How can a nanobody grip a surface that mixes aromatic rings and prolines with charged side chains and exposed loop backbone? This site on an OsmC family protein poses that problem: its nonpolar parts call for a close fit, while its polar groups need partners to replace the water they lose.

Target sequence: MASETFVTFPGGKRVDTTIGNHVIRTDQPVASGGEDSAPSPFNLFMAAIGTCAGIYVLGFCQKRDLPTDGIRLRQRAHFDPETGVLARVELDIEVPPAFPEKYREALVRVADQCAVKKAIQAQPVFDVKTVVGA

Starting nanobody: QVQLQESGGGLVQSGGSLRLSCAASRNISEFLVMGWYRQAPGNQRELVASITGDGLEEYVDSVKGRFTISRDIAENTVYLQMNSLNPEDTAVYYCKGWILDDDIKVGYWGKGTQVTVSS

Predicted structure:
């Protein structure tokens, strides 16, 4: 990741960021005043969790010449009904019947090491301030 | 703005059944989680059951096997089926939902519906 990233406001409810050579677009649903042209910021947060686990699953399979056909991760989020806080994320690694049983637990352990999940669990400090620009 | 409206409360004999409805002014699939709460006189409001946007149901121990939470996306409504009611279930029942509105988490309450179980 680049040492800095910038967030900009191209119009409406859209909020974009650039990471290296990739533009990441966000918007809001029509019900929230957006145009539904891209996922919301919270959708991207959830996507980062799932895809991080996914790259670990992929790496495990590629190292062992296991095909990924028929593998997918199902992500489910659970929110505390009293506070609305994200309380649990379930990641089910769905494998086809032909997938070797001996690798099922190892696949879970590898996916569990994902850097995004670990960063969330470490509870980083957020420092937010305004700075007058040039 | 989101509005939640409960209905289906009333007076029922012990051992009877009631079905509560919670109609929402927005698509219920947009809610992160919805739940039913109850408040008996002199008590704090307590969670009874909840359902997530992807349909995962959770229940407190005192209602497991007797109550069922469900939803009908086409009718934009969440239900609480209450069976084998006893006088201890007497309370005002409230619907609550959490939604992301403009990426801000907001909780909405209904106004409540009275359930009275006679012995």
């Amino acid at each position: 990741m680049a040492s800095e990233t910038f967030v900009t406001f191209p119009g409406g409810k859209r909020v974009d960021t650039t990471i290296g050579n990739h533009v990441i677009r966000t918007d809001q649903p029509v019900a929230s005043g957006g145009e539904d042209s891209a996922p919301s910021p919270f959708n991207l947060f959830m996507a980062a969790i799932g895809t991080c686990a996914g790259i670990y699953v992929l790496g495990f399979c590629q190292k062992r010449d296991l095909p990924t056909d028929g593998i997918r991760l199902r992500q489910r989020a659970h929110f505390d009904p009293e506070t609305g806080v994200l309380a649990r994320v379930e990641l089910d690694i769905e494998v086809p019947p032909a997938f070797p049983e001996k690798y099922r637990e190892a696949l879970v352990r590898v996916a569990d090491q994902c850097a995004v999940k670990k960063a969330i669990q470490a509870q980083p400090v957020f420092d937010v301030k305004t700075v007058v620009g040039a | 703005q989101v509005q939640l409206q409960e209905s289906g409360g009333g007076l029922v004999q012990s051992g009877g059944s009631l079905r509560l409805s919670c109609a929402a002014s927005r698509n219920i699939s947009e809610f992160l989680v919805m739940g039913w709460y109850r408040q008996a006189p002199g008590n704090q409001r307590e969670l009874v059951a909840s359902i997530t946007g992807d349909g995962l149901e959770e229940y407190v121990d005192s209602v497991k096997g007797r109550f069922t939470i469900s939803r009908d996306i086409a009718e934009n409504t969440v239900y609480l089926q209450m069976n084998s009611l006893n006088p201890e279930d007497t309370a005002v029942y409230y619907c609550k939902g959490w939604i992301l509105d403009d990426d801000i988490k907001v909780g909405y309450w209904g106004k409540g519906t009275q359930v009275t179980v006679s012995s």

All structures and binding outcomes here are computed predictions, and none comes from an experiment. Numbering runs sequentially along each chain rather than by an antibody scheme. Edited residues always belong to the binder. Each round modifies the current lead, the best design so far, which is initially the starting nanobody.

Problem. In CDR1, Leu32 rests against target Phe79, and Val33 against target Phe79 and Pro81. In CDR3, Leu100 meets target Phe42. What follows from Leu32 to Lys, Val33 to Ile and Leu100 to Tyr?

Solution. Predicted binding is weaker, and the lead stands. The variant cannot be placed reliably on the target. A charge in this nonpolar patch may be costly, but any of the edits could be responsible.

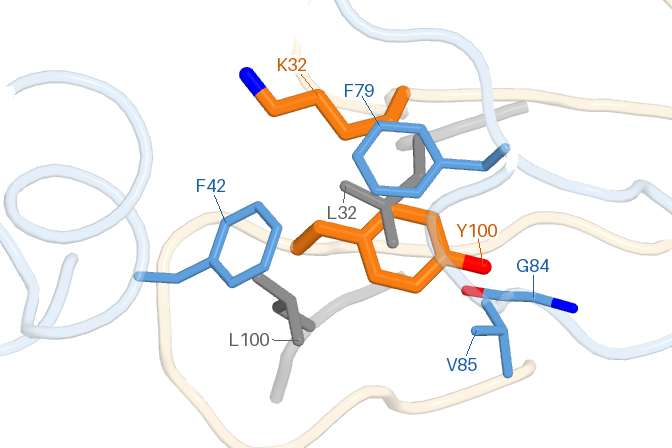
Leu100 to Tyr and Leu32 to Lys near target Phe42 and Phe79, with old side chains gray, new ones orange and target residues blue. Dashes in these pictures mark polar contacts in a single prediction; only those that persist from model to model count as bonds in the text.

Problem. Arg26 in CDR1 touches target Ala31, Ser50 in CDR2 touches target Pro81, and Asp102 in CDR3 forms a salt bridge with target Lys13. How do Arg26 to Ile, Ser50 to Gly and Asp102 to Tyr fare?

Solution. The edits weaken predicted binding and are dropped. No dependable structure emerges, so lost charge pairing and reduced packing are only possible explanations.

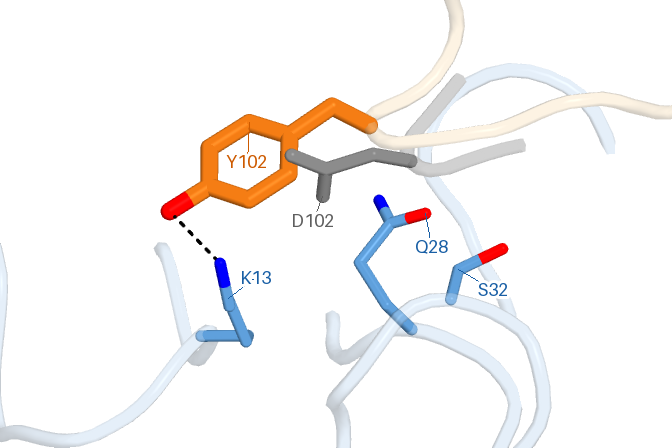
Asp102 to Tyr beside target Lys13, Gln28 and Ser32.

Problem. In CDR3, Lys96 hydrogen-bonds to the backbone of target Glu82, while Asp103 touches target Pro41 and hydrogen-bonds to target Gln28 and the Phe42 backbone. What comes of Lys96 to Tyr and Asp103 to Glu, with Arg26 to Leu beside target Ala31?

Solution. Modelled binding is weaker, so the lead stays. The new contacts are uncertain. Glutamate keeps the charge, but its extra methylene could misalign the hydrogen bonds.

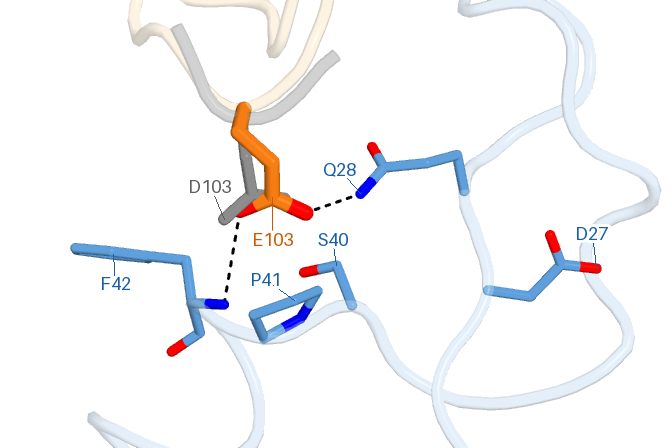
Asp103 to Glu among target Gln28, Pro41 and Phe42.

Problem. Leu56 in CDR2 lies against target His78, and Asp101 in CDR3 hydrogen-bonds to target Ser32. What is the effect of Leu56 to Thr and Asp101 to Glu, plus Leu32 to Phe against target Phe79?

Solution. This variant is predicted to bind more weakly and is set aside. Its placement is too uncertain to show which change in shape matters.

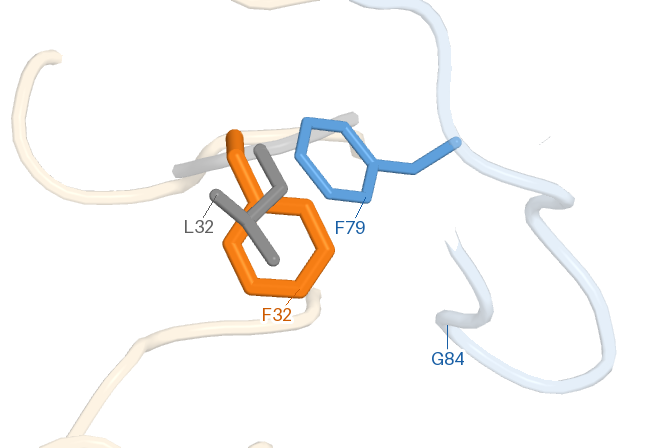
Leu32 to Phe near target Phe79 and Gly84.

Problem. Lys105 in CDR3 touches target Gly84 and hydrogen-bonds to its backbone. What happens with Lys105 to Leu, together with Leu56 to Ile at target His78 and Lys96 to Tyr at the target Glu82 backbone?

Solution. Computed binding weakens, leaving the lead in place. There is no trustworthy model of the complex, though removing both lysines plausibly deprives the target loop's carbonyls of partners.

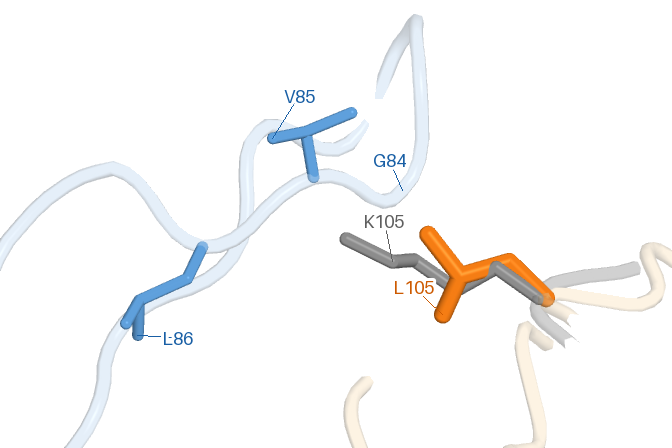
Lys105 to Leu alongside target Gly84, Val85 and Leu86.

Problem. Asp102 pairs its charge with target Lys13. What does Asp102 to Asn do alone?

Solution. Predicted binding is stronger, and this becomes the current lead. Asn102 lies against target Lys13 and hydrogen-bonds both to it and to the target Ser32 backbone. An amide can donate as well as accept hydrogen bonds, which probably suits this spot. That apparently outweighs losing the salt bridge and the backbone bonds from binder Tyr37 to target Glu82 and binder Lys105 to target Gly84.

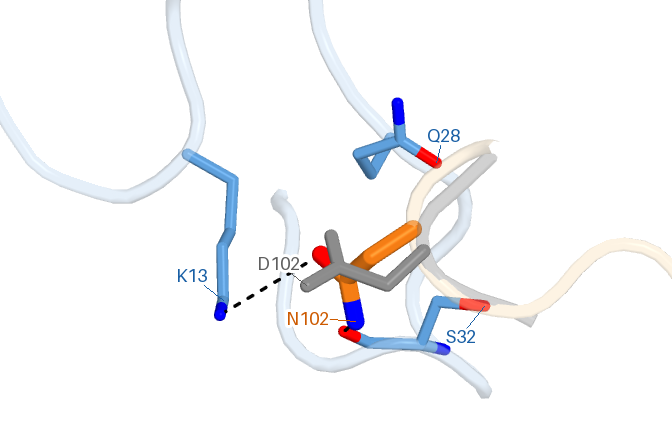
Asp102 to Asn beside target Lys13, Gln28 and Ser32.

Problem. Trp98 in CDR3 covers the target loop from Pro81 to Gly84 and hydrogen-bonds to the Pro81 backbone. Asp103 engages target Gln28, Pro41 and Phe42. How do Trp98 to Tyr and Asp103 to Phe perform?

Solution. Binding is predicted to be far weaker, and neither edit is kept. No reliable arrangement is found. A smaller ring may cover the loop less well, and phenylalanine cannot reproduce aspartate's side-chain hydrogen bonds.

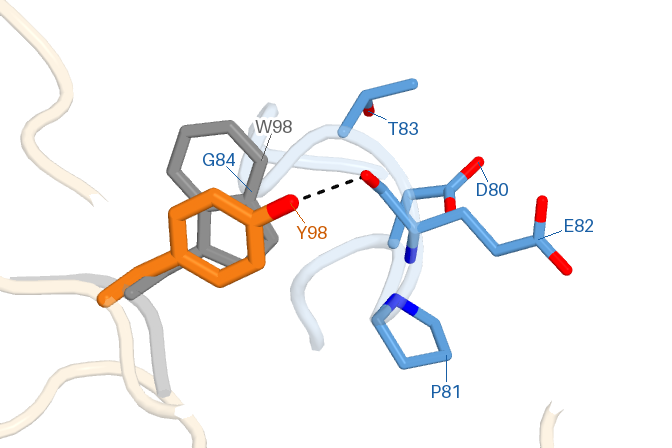
Trp98 to Tyr against the target segment from Asp80 to Gly84.

Problem. Glu30 in CDR1 grazes target Ala31, Leu32 contacts target Phe79, and Asp54 in CDR2 only brushes target Arg76 and Ala77. What results from Glu30 to Asp, Leu32 to His and Asp54 to Ser?

Solution. Modelled binding strengthens, and all three edits enter the lead. Asp30 has no lasting target contact, His32 meets target Phe42 and Phe79, and Ser54 touches target Arg76 while hydrogen-bonding to the Ala77 backbone. Binder Thr52 gains a hydrogen bond to target His78, and binder Lys96 loses its bond to target Glu82. The small serine may let CDR2 settle against the target strand, although its contribution is not isolated.

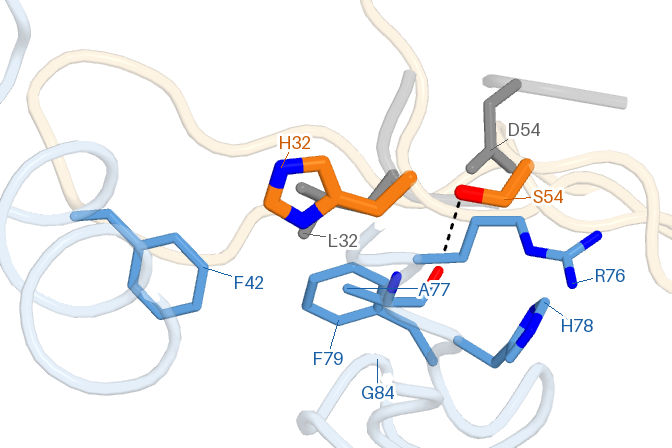
Asp54 to Ser and Leu32 to His near target Phe42, Arg76, Ala77 and Phe79.

Problem. Val33 sits against target Phe79 and Pro81, and Leu56 against target His78. What do Val33 to Phe and Leu56 to Phe bring?

Solution. They bring far weaker predicted binding and are discarded. Crowding by the larger rings is a reasonable guess, but there is no dependable structure to confirm it.

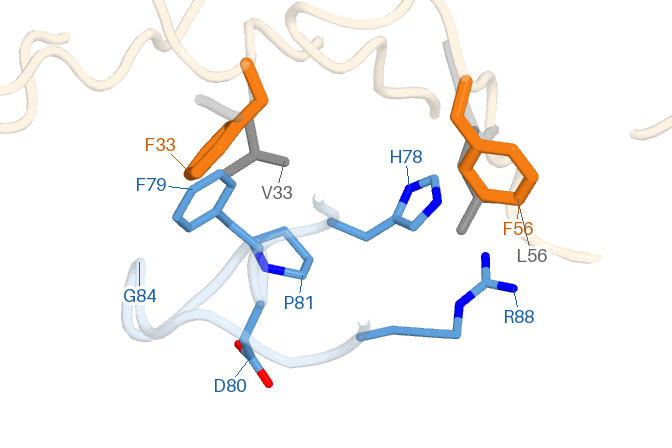
Val33 to Phe and Leu56 to Phe near target His78, Phe79 and Pro81.

Problem. Leu56 contacts target His78, while Asp103 bonds to target Gln28 and the Phe42 backbone. How does the lead respond to Leu56 to His and Asp103 to Val?

Solution. Computed binding is much weaker, so the lead is unchanged. The geometry is unresolved. Valine's inability to form side-chain hydrogen bonds is a likely cost, and histidine may add another.

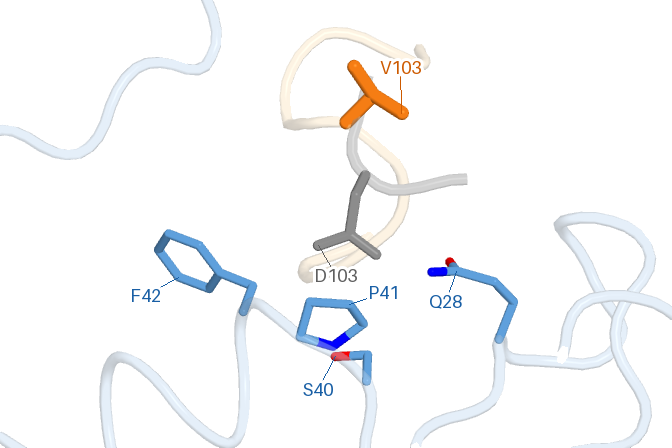
Asp103 to Val among target Gln28, Ser40, Pro41 and Phe42.

Problem. In the current lead, His32 touches target Phe42 and Phe79. Lys105 now lies along target Thr83, Gly84 and Val85, hydrogen-bonding to the Thr83 backbone. What follows from His32 to Leu and Lys105 to Arg?

Solution. The pair strengthens predicted binding and is carried forward. Leu32 contacts only target Phe79. Arg105 keeps the backbone bond and the packing against target Gly84 and Val85, while binder Arg26 loses a hydrogen bond to target Ser32. These contacts do not explain the gain, though arginine's broad, flat tip may suit the loop.

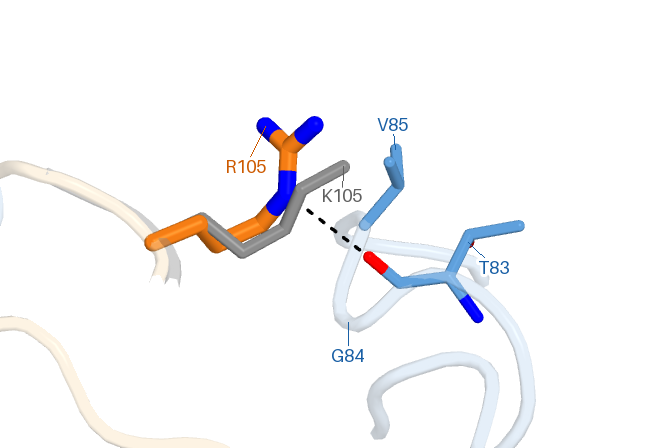
Lys105 to Arg alongside target Thr83, Gly84 and Val85.

Problem. Leu56 meets target His78, Asp103 engages target Gln28, Pro41 and Phe42, and Arg105 follows target Thr83 to Val85. What happens with Leu56 to Phe, Asp103 to Ala and Arg105 to Thr?

Solution. Far weaker binding is predicted, and the lead holds. Phe56 still touches target His78, but Ala103 scarcely reaches target Gln28, and Thr105 retains only target Gly84. Binder Asn102 also stops packing against target Lys13. The shortened CDR3 side chains probably cost the design through their missing hydrogen bonds.

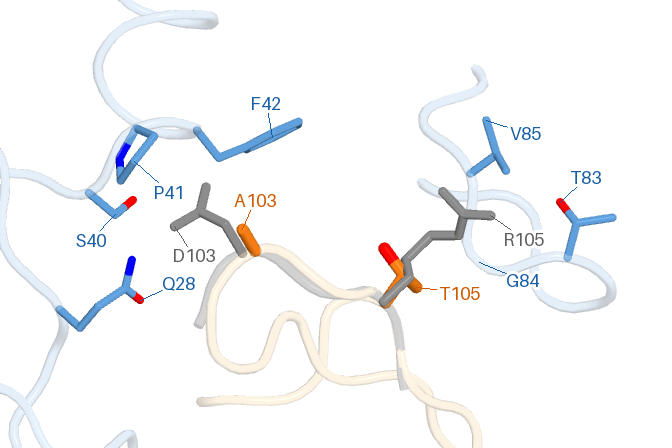
Arg105 to Thr and Asp103 to Ala with target Gln28, Phe42, Thr83 and Gly84.

Problem. Asp101 hydrogen-bonds to target Ser32, and Asn102 to target Lys13 and the Ser32 backbone. How do Asp101 to Thr and Asn102 to Gly fare?

Solution. Modelled binding weakens sharply, and both edits are dropped. Thr101 merely grazes target Ser32, Gly102 just brushes target Gln28 and Ser32, and binder Arg105 loses its bond to target Thr83. The polar network appears to unravel, perhaps helped by glycine's flexibility.

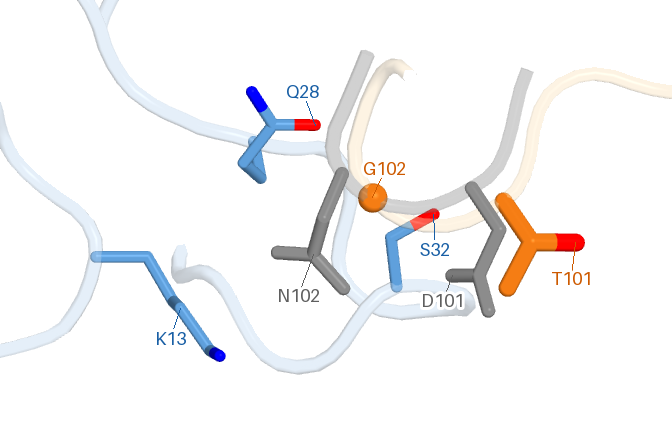
Asn102 to Gly and Asp101 to Thr beside target Lys13, Gln28 and Ser32.

Problem. Leu56 touches target His78, Asp101 bonds to target Ser32, and Asp103 bonds to target Gln28 and Phe42. What comes of Leu56 to Tyr, Asp101 to Tyr and Asp103 to Pro?

Solution. The variant is expected to bind far more weakly and is not kept. It has no reliable placement. Proline removes a carboxylate and restricts the backbone, which could distort CDR3, but the tyrosines may also contribute.

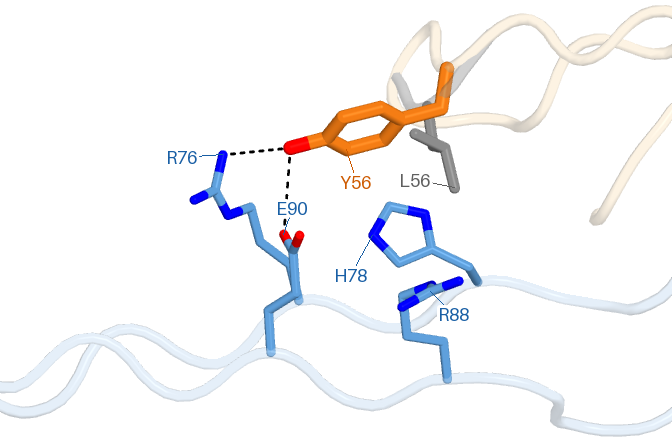
Leu56 to Tyr near target Arg76, His78, Arg88 and Glu90.

Problem. Leu32 rests on target Phe79, while Ser54 touches target Arg76 and bonds to the Ala77 backbone. What is the effect of Leu32 to Gln and Ser54 to Phe?

Solution. Predicted binding is weaker, and the lead remains. Gln32 and Phe54 still touch target Phe79 and Arg76 respectively, but the backbone bond disappears. That loss, or a polar amide against an aromatic ring, may account for the result.

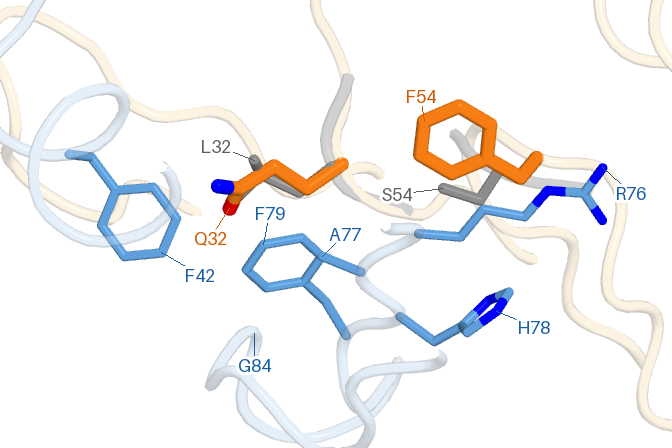
Ser54 to Phe and Leu32 to Gln near target Arg76, Ala77 and Phe79.

Problem. Asn102 links target Lys13 and the Ser32 backbone through hydrogen bonds. What does Asn102 to Phe do alone?

Solution. It weakens computed binding and is set aside. Phe102 lies against target Lys13 and Gln28 without either hydrogen bond, suggesting that packing cannot replace polar partners here.

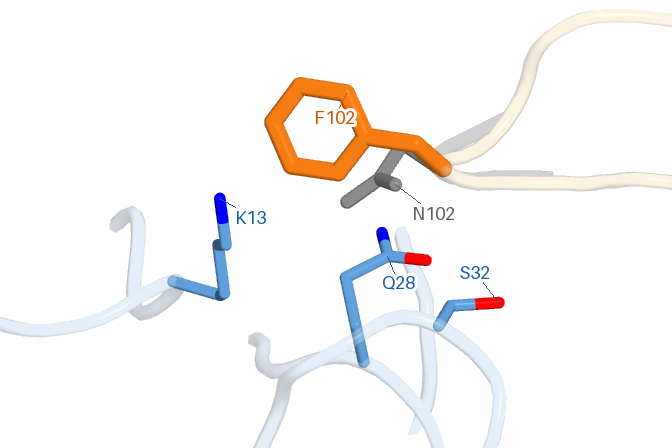
Asn102 to Phe beside target Lys13, Gln28 and Ser32.

Problem. Val33 contacts target Phe79 and Pro81. How does Val33 to Leu, which adds one carbon, affect the lead?

Solution. Predicted binding becomes far weaker, so valine stays. Leu33 keeps target Pro81 but loses Phe79. Binder Ser50 parts from target Pro81 and binder Thr52 from target His78, although binder Arg26 regains its bond to target Ser32. The longer side chain probably pushes neighbouring CDR2 out of position, consistent with the weaker predictions in the rounds containing isoleucine or phenylalanine here.

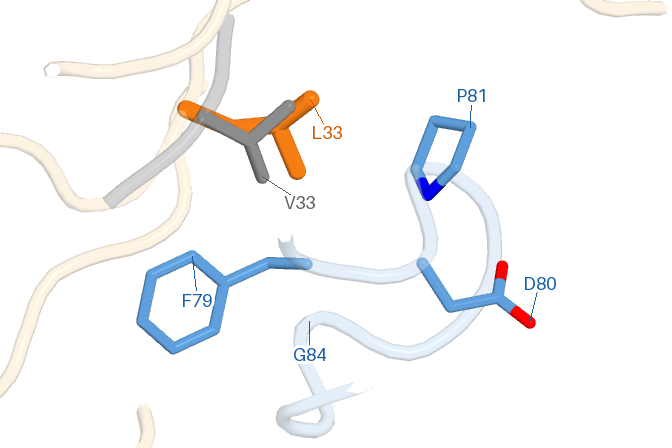
Val33 to Leu near target Phe79, Asp80, Pro81 and Gly84.

Problem. Leu56 leans on target His78, and Leu100 on target Phe42. What results from Leu56 to Asp and Leu100 to Phe?

Solution. Modelled binding is weaker, and the lead is retained. Phe100 touches target Phe42 and Phe79. Asp56 keeps target His78 and forms a salt bridge with target Arg76, but sits near the negative target Glu90. Binder Thr52 loses target His78, and binder Ser54 no longer packs against target Arg76. Repulsion and a disturbed CDR2 may outweigh the added contacts.

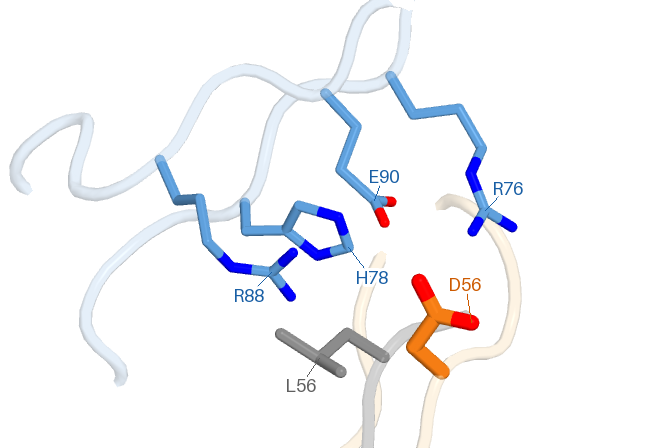
Leu56 to Asp among target Arg76, His78, Arg88 and Glu90.

The best design overall is the lead formed by His32 to Leu and Lys105 to Arg. It differs from the start by Glu30 to Asp, Asp54 to Ser, Asp102 to Asn and Lys105 to Arg. Its predicted binding is far stronger than the start's, and its interface is modelled with moderate confidence.

Final nanobody: QVQLQESGGGLVQSGGSLRLSCAASRNISDFLVMGWYRQAPGNQRELVASITGSGLEEYVDSVKGRFTISRDIAENTVYLQMNSLNPEDTAVYYCKGWILDNDIRVGYWGKGTQVTVSS

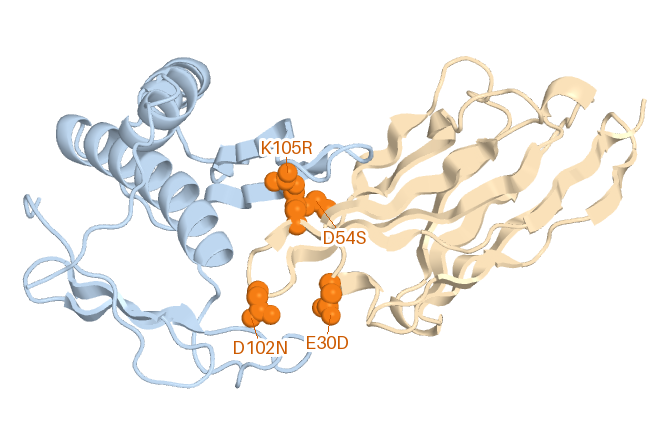
The whole final complex, with the target pale blue, the binder pale orange and side chains that differ from the start as orange spheres.

Against this target, the predictions favor a closely fitted nonpolar centre: binder Leu32 and Val33 on target Phe79, binder Leu100 on target Phe42, and binder Trp98 across the target loop beginning at Pro81. Around it, they favor hydrogen-bonding side chains. Binder Asp101, Asn102 and Asp103 serve target Lys13, Gln28, Ser32 and the Phe42 backbone, while binder Arg105 reaches the target Thr83 backbone. Along the target strand from Arg76 to His78, they favor the binder's small polar Thr52 and Ser54 beside nonpolar Leu56.

Single edits support valine at binder position 33 and asparagine at 102; the other preferences rest on combined edits or modelled contacts. The predictions argue against enlarging binder Val33, replacing Asp103, stripping hydrogen-bonding groups from CDR3, or placing an acid near target Glu90.